# An antibody Fv against a Sodalis DUF1488 protein, one mutation at a time

Let's begin with the surface that the binder covered. On this DUF1488 domain-containing protein from Sodalis, it took in a loop near the N terminus, a largely nonpolar patch of strands with a glycine turn, and a helical face rich in charged residues. The antibody's heavy chain lay over the strands, its light chain over the helical face, and both reached the loop.

The target sequence: MNQAIHFPDLEQWDAERQSVCFPALVGGMRAECQVSAGWLYSRFSSAAAESHPLALFRQHRLDVEDAMESLIAQGMDIDGRYCLS

The starting heavy and light variable domains: VH: EVQLLESGGGLVQPGGSLRLSCAASGFNFITLISSWVRQAPGKGLEWVSSIILALGSTYYADSVKGRFTISRDNSKNTLYLQMNSLRAEDTAVYYCARRILDFSLRGKITVVWGQGTTVTVSS VL: QAVLTQPASLSASPGASASLTCTLRSGINVGGKRIYWYQQKPGSPPQYLLRYASDSKKQQGSGVPSRFSGSKDASANAGILLISGLQSEDEADYYCMIERSGGLVFGGGTKLTVL

In silico complex, binder last:
Amino acid sequence: MNQAIHFPDLEQWDAERQSVCFPALVGGMRAECQVSAGWLYSRFSSAAAESHPLALFRQHRLDVEDAMESLIAQGMDIDGRYCLS
Amino acid sequence: EVQLLESGGGLVQPGGSLRLSCAASGFNFITLISSWVRQAPGKGLEWVSSIILALGSTYYADSVKGRFTISRDNSKNTLYLQMNSLRAEDTAVYYCARRILDFSLRGKITVVWGQGTTVTVSS
Amino acid sequence: QAVLTQPASLSASPGASASLTCTLRSGINVGGKRIYWYQQKPGSPPQYLLRYASDSKKQQGSGVPSRFSGSKDASANAGILLISGLQSEDEADYYCMIERSGGLVFGGGTKLTVL
Repeated sequence: MNQAIHFPDLEQWDAERQSVCFPALVGGMRAECQVSAGWLYSRFSSAAAESHPLALFRQHRLDVEDAMESLIAQGMDIDGRYCLS
Repeated sequence: EVQLLESGGGLVQPGGSLRLSCAASGFNFITLISSWVRQAPGKGLEWVSSIILALGSTYYADSVKGRFTISRDNSKNTLYLQMNSLRAEDTAVYYCARRILDFSLRGKITVVWGQGTTVTVSS
Repeated sequence: QAVLTQPASLSASPGASASLTCTLRSGINVGGKRIYWYQQKPGSPPQYLLRYASDSKKQQGSGVPSRFSGSKDASANAGILLISGLQSEDEADYYCMIERSGGLVFGGGTKLTVL
């Protein structure tokens, strides 16, 4: 199922989108992905200390990638961009 | 079966240049990332450079940045490493390594290594 | 401080198990990293063994025996390569690797001796 998707370690914070943006390689083709700060905090923010969304992404990226794979498998893009928000 | 073969190694004086090549052969695969990795005598593996094909982006270890250039010729399915301003510490076996989708393995992502080519930088 | 730290050597008896660790530097969480493992025998290029991210996100290399497996120890911030039922041909150097900022980072390698 998911052997066709690779997520390079190239995430960047996008302040205008308030999101972590990162590429996926789907069957060798480039796809654009993003995950909002709100999505990250709602799922991964603990009671301990508030982290920057990029740090939360890096700490939990494999769970984010699982969610993103589901969006990609269902073809749920918005203008070629797959968004978790 | 995907196979990689490096060439272009040899003996060169400090300050000299070499161009390494890595030819890929085989069918039913897509290359995702191509990398050069080197191993100095008696030492461990050291990443040198990568190119991510679908993004067109290139990356270099700090130790080679500005001196080495990774490139490829899609028509020949060949990866290159242009090495300039060589130093004694560049002496190593240079491997090419590719992260691929291998359709003979049901589209699984795997890593293939070449046999290596030896670069010796010595007076 | 090295990004990935592996013990330089490890010895174990035939038939026993060896647990090879790959510890990530403080500030890099093992939970968010895929850990790649490679085997290298003297005079030969490295060979891909497996990668491990989680029990649901792992992949064995083609032809690699099932006695090789990956895991993580979150409390030690480490990836682990477990080799069970050790055989003499398992004597080799073992390298871990992660992706970082568009590049790759290798551990220093562990020489496994089977005696």

Nothing here was measured; every structure and every outcome was computed. Residues are numbered sequentially along each chain, not by an antibody scheme. A script chose each mutation and applied it to the parent sequence, meaning the best design at that moment.

## 1. Heavy L55Y

Heavy L55, in CDR-H2, rested against target P23, L25 and R30, and this variant made it a tyrosine. Relative to the parent sequence, L55Y made the predicted interaction far weaker, and it was dropped. The variant could not be placed reliably on the target, so we can only infer that the larger ring did not fit where leucine had.

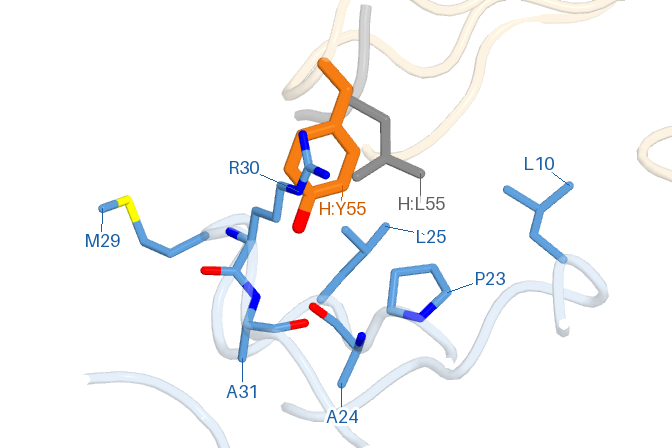
Heavy L55Y laid onto the parent's pose, with the old side chain gray, the new one orange, and target residues including P23, L25 and R30 blue. Each close-up shows one of several predicted models, with close polar atoms joined by dashes; the description keeps to bonds found in a majority of the models.

## 2. Light G32A

Light G32, in CDR-L1, grazed target R58, Q59, R61 and L62, and here it became alanine. Modelled in complex with the target, the G32A variant was seemingly a stronger binder, and it became the parent sequence. Alanine grazed the same residues, while light A53 lost its contact with target L62, so the contacts did not explain the gain. Perhaps alanine, being less flexible than glycine, steadied the loop.

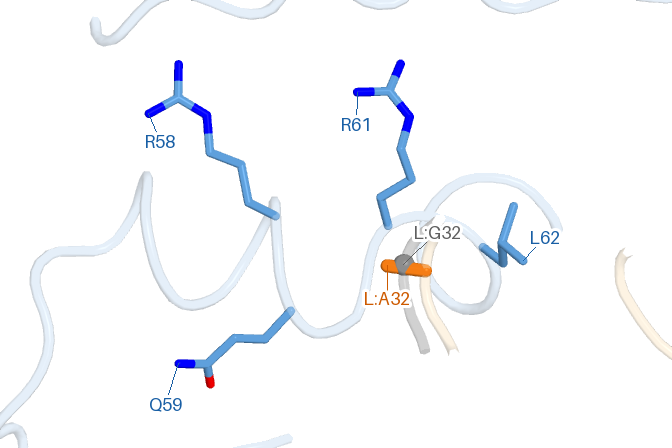
Light G32A beside target R58, Q59, R61 and L62.

## 3. Light R100T

In CDR-L3, threonine replaced light R100, which had only brushed target D9. As a result of R100T, much predicted affinity was lost, and arginine stayed. No dependable model of the complex emerged. The arginine may have offered a favorable charge near the aspartate, or supported the shape of its own loop.

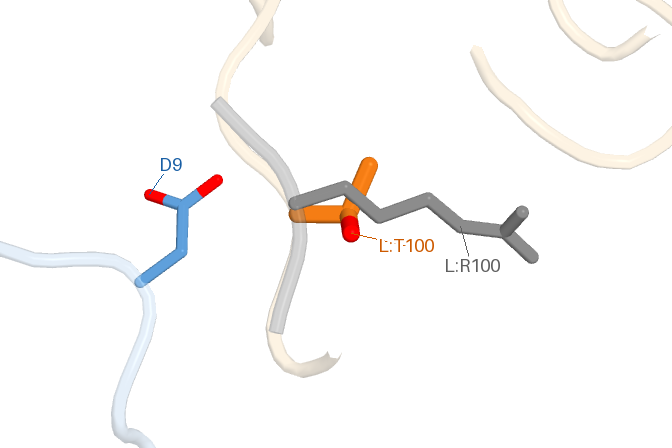
Light R100T near target D9.

## 4. Light A32S

Light A32, in glancing contact with target R58, Q59, R61 and L62, was changed to serine. The predicted outcome was a less stable complex, so alanine was kept. Yet serine hydrogen-bonded to the backbone of target R58 and leaned on target R61. A hydroxyl must shed water to enter an interface, and the new bond may not have repaid that cost.

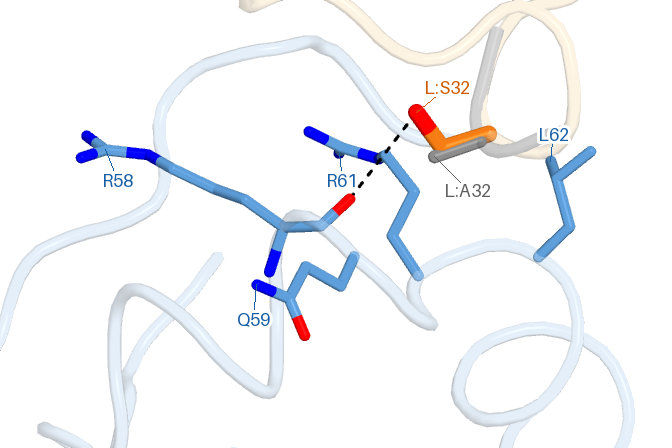
Light A32S with target R58, Q59, R61 and L62.

## 5. Heavy I30K

Heavy I30, in CDR-H1, skimmed the target's turn at G27 and G28, and was mutated to lysine. Honestly, the I30K mutant looked like an improvement in the prediction, and it was carried forward. Lysine settled against target G28 and heavy I52 picked up target L25, although light R34 lost touch with target L62. The gain may have come from these small adjustments more than from lysine itself.

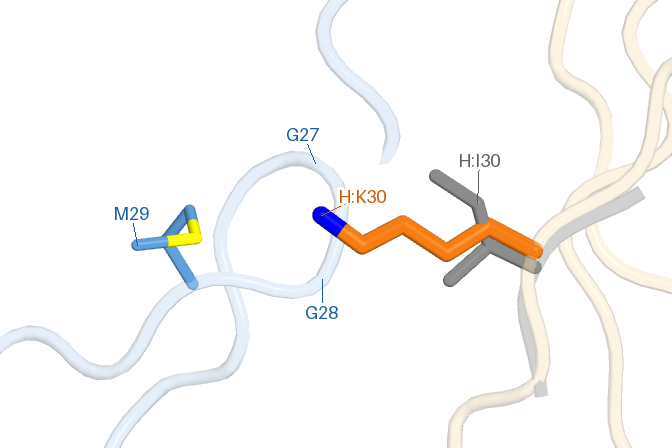
Heavy I30K beside target G27, G28 and M29.

## 6. Heavy I33F

Also in CDR-H1, heavy I33 just reached target H6, and phenylalanine took its place. Compared with the parent sequence, I33F weakened the computed interaction and was set aside. The ring found no lasting contact with the target, and heavy I52 let go of target L25. The extra bulk probably disturbed its neighbors.

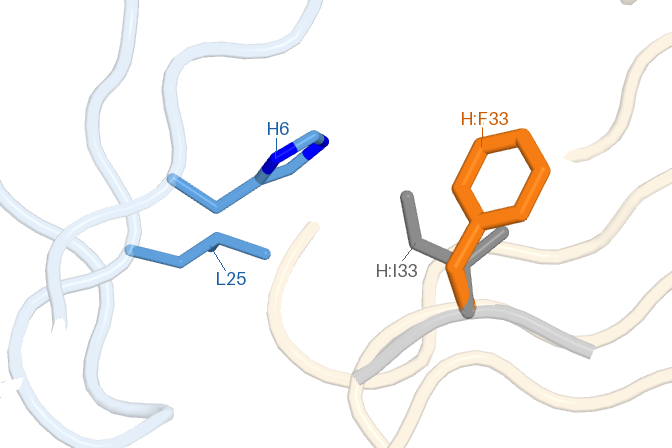
Heavy I33F with target H6 and L25.

## 7. Heavy A54N

Heavy A54, in CDR-H2, lightly touched target L25, G28, M29 and R30 before it was changed to asparagine. In the modelled complex, A54N appeared to be a weaker binder, and alanine remained. Asparagine lay against target G28 and hydrogen-bonded to its backbone, but the contact between heavy I52 and target L25 disappeared. A polar amide may have been a poor trade beside this nonpolar patch.

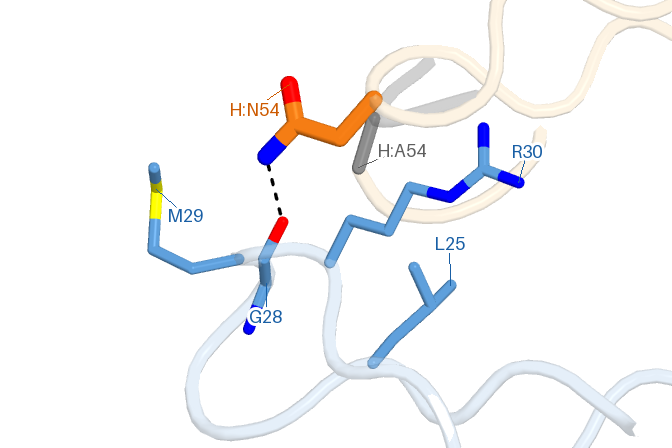
Heavy A54N among target L25, G28, M29 and R30.

## 8. Light A32W

In the current parent, light A32 sat against target Q59, and this variant put tryptophan there. With A32W, a great deal of predicted affinity was lost, and the parent sequence stood. Tryptophan did contact both target R58 and Q59, but touching more is not the same as fitting better. Most likely the site had too little room for an indole ring.

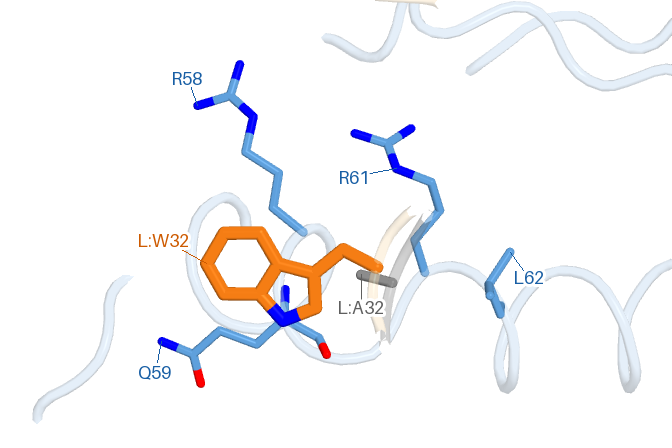
Light A32W alongside target R58, Q59, R61 and L62.

## 9. Light R34T

Light R34, in CDR-L1, formed a salt bridge with target E65, and was exchanged for threonine. R34T was predicted to destabilize the complex severely, so it was discarded. The variant had no trustworthy pose to inspect. Threonine is short and uncharged, however, which makes loss of the salt bridge the natural explanation.

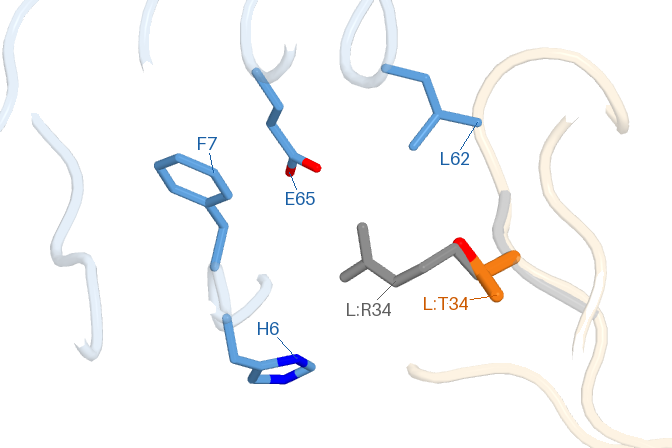
Light R34T laid onto the parent's pose, with target H6, F7, L62 and E65.

## 10. Heavy R99M

Heavy R99, in CDR-H3, had hydrogen-bonded to target H6 in the starting design but by now scarcely met it. Here it became methionine. Frankly, R99M looked like a large improvement in predicted binding, and the variant became the parent sequence. Methionine packed against target H6. A neutral, flexible side chain could plausibly cover the histidine ring without the cost of partly burying a charge.

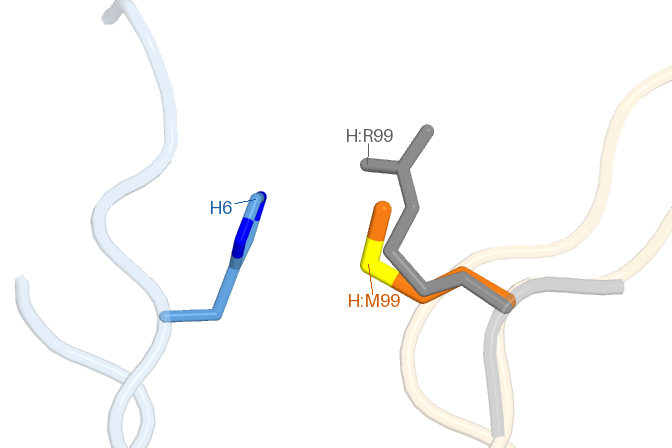
Heavy R99M next to target H6.

## 11. Heavy A54V

Heavy A54, still loosely touching target L25, G28, M29 and R30, was changed to valine. Relative to the parent sequence, A54V made the predicted interaction neither stronger nor weaker, and it was not adopted. Valine rested on target R30, but light S101 lost its hydrogen bonds to target D9, and light K33 came near the similarly charged target R61. Gains and losses may have cancelled.

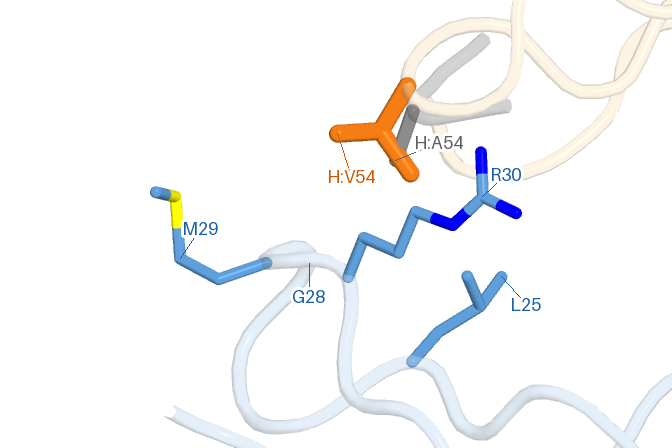
Heavy A54V with target L25, G28, M29 and R30.

## 12. Heavy K30I

Heavy K30 now hydrogen-bonded to the backbone of target G27 and lay against target G28. This mutation restored the original isoleucine. As modelled, the K30I variant was seemingly no different as a binder, so lysine stayed. Isoleucine only grazed target G27, and light K33 again approached target R61. Notice that lysine's earlier advantage did not reappear, which suggests that it depended on the surrounding sequence.

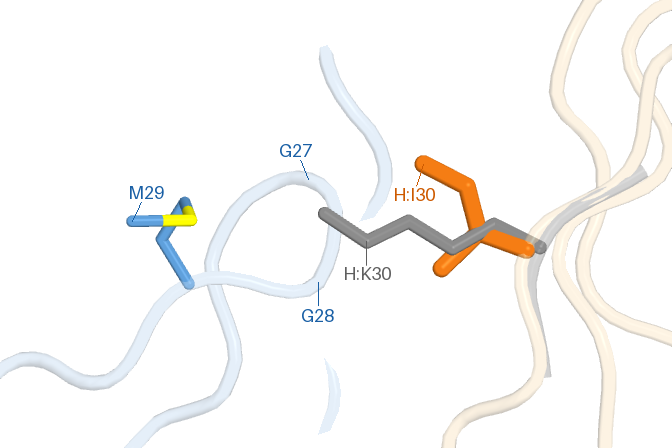
Heavy K30I near target G27, G28 and M29.

## 13. Heavy K30G

Glycine then replaced heavy K30, the residue contacting target G27 and G28. As a result of K30G, predicted affinity was neither gained nor lost, and the parent sequence was retained. Glycine made no persistent target contact, while heavy L32 gained one with target L25. Either that compensated, or the lysine's contacts had been worth little.

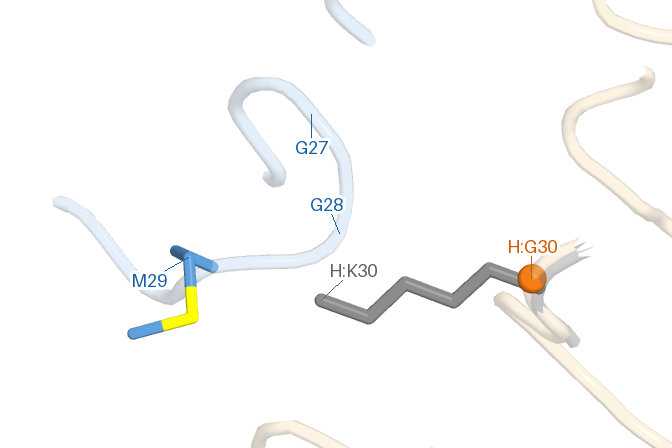
Heavy K30G by target G27, G28 and M29.

## 14. Light G102T

Light G102, in CDR-L3, was in faint contact with target D9 and L10, and became threonine. The computed outcome was a greatly destabilized complex, and glycine was kept. The binder shifted, and threonine held no steady contact. Hydrogen bonds to the target's backbone were lost from heavy K30 to G27, light N29 to Q59, and light S101 to D9. The loop probably needed glycine's small size or backbone freedom.

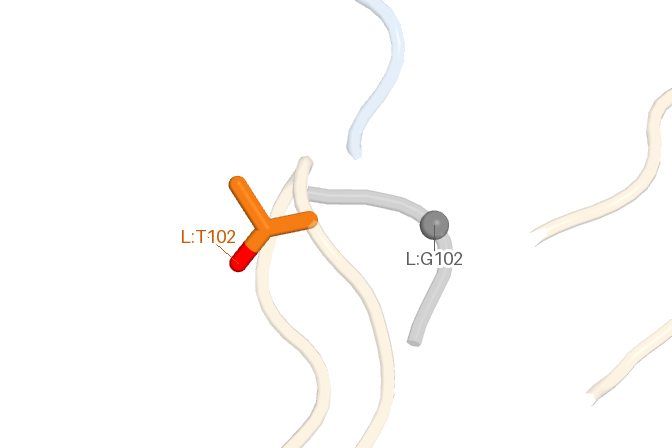
Light G102T, with the old binder laid onto the new pose and no target residue close enough to draw.

## 15. Heavy M99Y

Heavy M99, lying against target H6, was mutated to tyrosine. Honestly, M99Y looked like a wash in the prediction, and methionine stayed. Tyrosine covered the same histidine. That fits the idea that this position favored an uncharged packing surface, whether a chain or a ring.

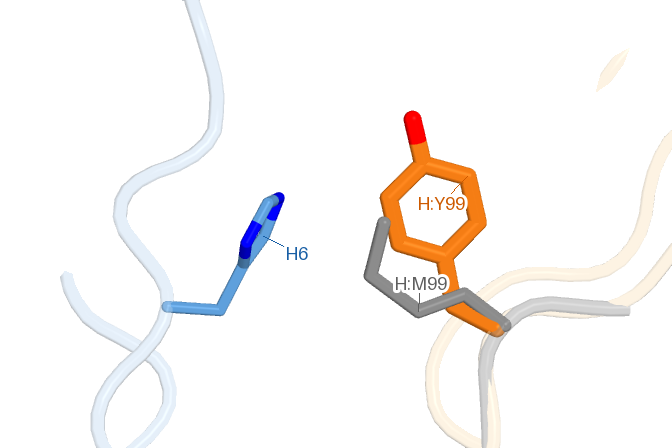
Heavy M99Y beside target H6.

## 16. Heavy K30N

Asparagine was substituted for heavy K30, which bonded to the backbone of target G27 and touched target G28. Against the parent sequence, K30N left the predicted interaction about as strong, and it was not taken up. Asparagine merely brushed target G27, so the hydrogen bond was apparently dispensable.

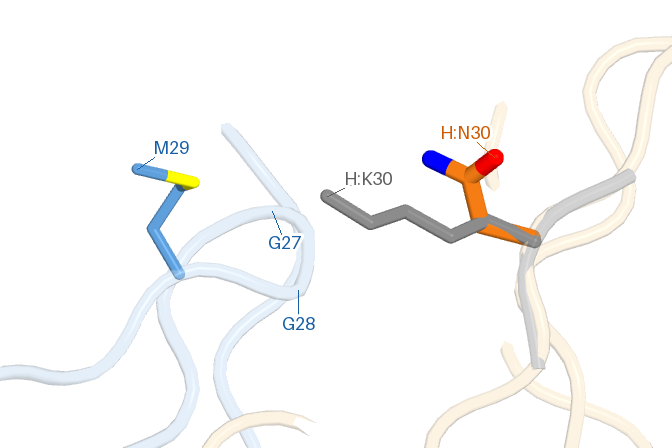
Heavy K30N with target G27, G28 and M29.

## 17. Heavy I52L

Heavy I52, in CDR-H2, spanned target P8 and L25, and was swapped for its isomer, leucine. Modelled with the target, I52L seemed to bind much the same, and isoleucine remained. Leucine kept target P8 but not L25, and heavy K30 lost its bond to target G27. Nonpolar contact with the proline may have been enough.

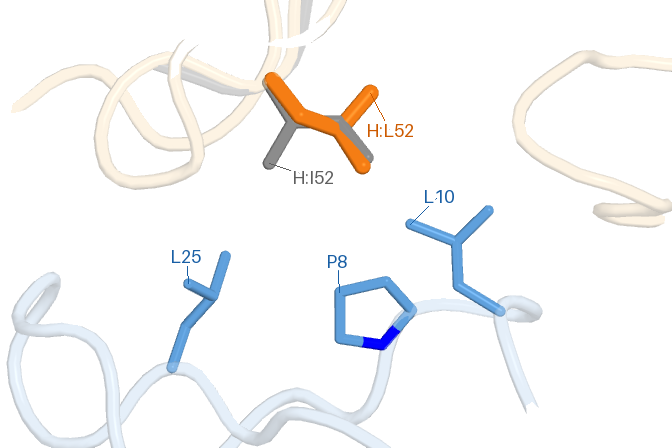
Heavy I52L among target P8, L10 and L25.

## 18. Light K33R

Light K33, in CDR-L1, made a salt bridge with target D9, and was changed to arginine. With K33R, computed affinity neither rose nor fell appreciably, so lysine was retained. Arginine preserved the salt bridge, though it sat near the positive target R61. Either basic residue seemed able to serve here.

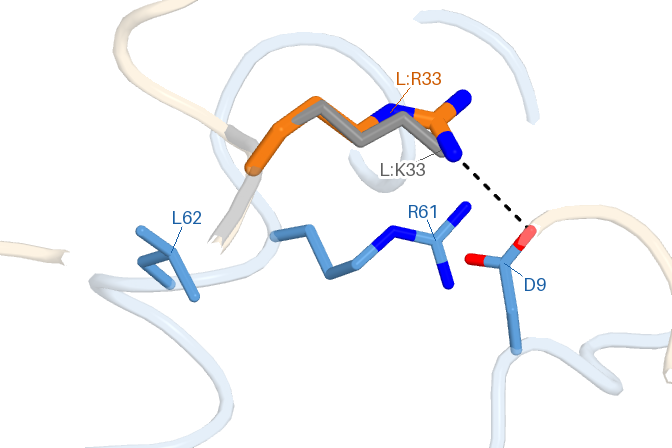
Light K33R with target D9, R61 and L62.

## What this target wants from a binder

The best design overall carried light G32A and heavy I30K/R99M, and it was predicted to bind far better than the start, with a confidently modelled interface.

Its sequence: VH: EVQLLESGGGLVQPGGSLRLSCAASGFNFKTLISSWVRQAPGKGLEWVSSIILALGSTYYADSVKGRFTISRDNSKNTLYLQMNSLRAEDTAVYYCARMILDFSLRGKITVVWGQGTTVTVSS VL: QAVLTQPASLSASPGASASLTCTLRSGINVGAKRIYWYQQKPGSPPQYLLRYASDSKKQQGSGVPSRFSGSKDASANAGILLISGLQSEDEADYYCMIERSGGLVFGGGTKLTVL

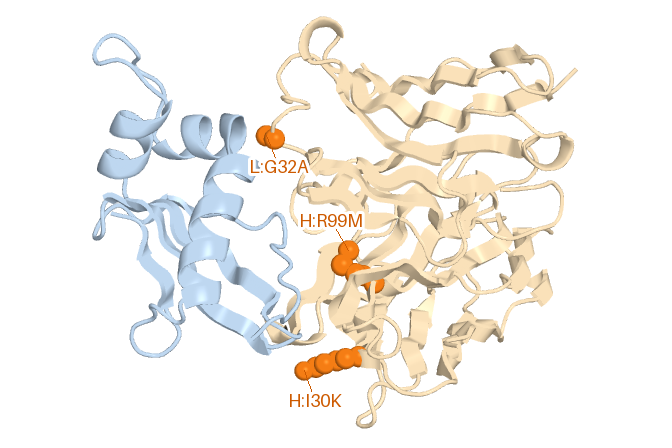
The whole final complex, with the target pale blue, the binder pale orange, and the side chains that differ from the start as orange spheres.

So what did the predictions favor? On the heavy side, they favored uncharged packing: leucine at heavy 55 on target P23, L25 and R30, isoleucine or leucine at heavy 52 on target P8, and methionine or tyrosine, rather than arginine, at heavy 99 on target H6. Heavy Y59, L101 and I109 also made contact but were never varied. Heavy 30 was tolerant once heavy M99 was present.

On the light side, they favored positive charges facing the target's acids: arginine at light 34 for target E65, and lysine or arginine at light 33 for target D9. Light K57, also never varied, paired with target D66 and E69. Alanine did best at light 32. Light R100 and G102 were both worth keeping despite their slight contacts, and they flanked light S101, whose backbone bonded to target D9.

The predictions argued against large rings at heavy 33, heavy 55 and light 32, and against threonine at light 34, 100 or 102. They also disfavored serine at light 32 and asparagine at heavy 54, each of which added a hydrogen bond and still lowered the expected affinity.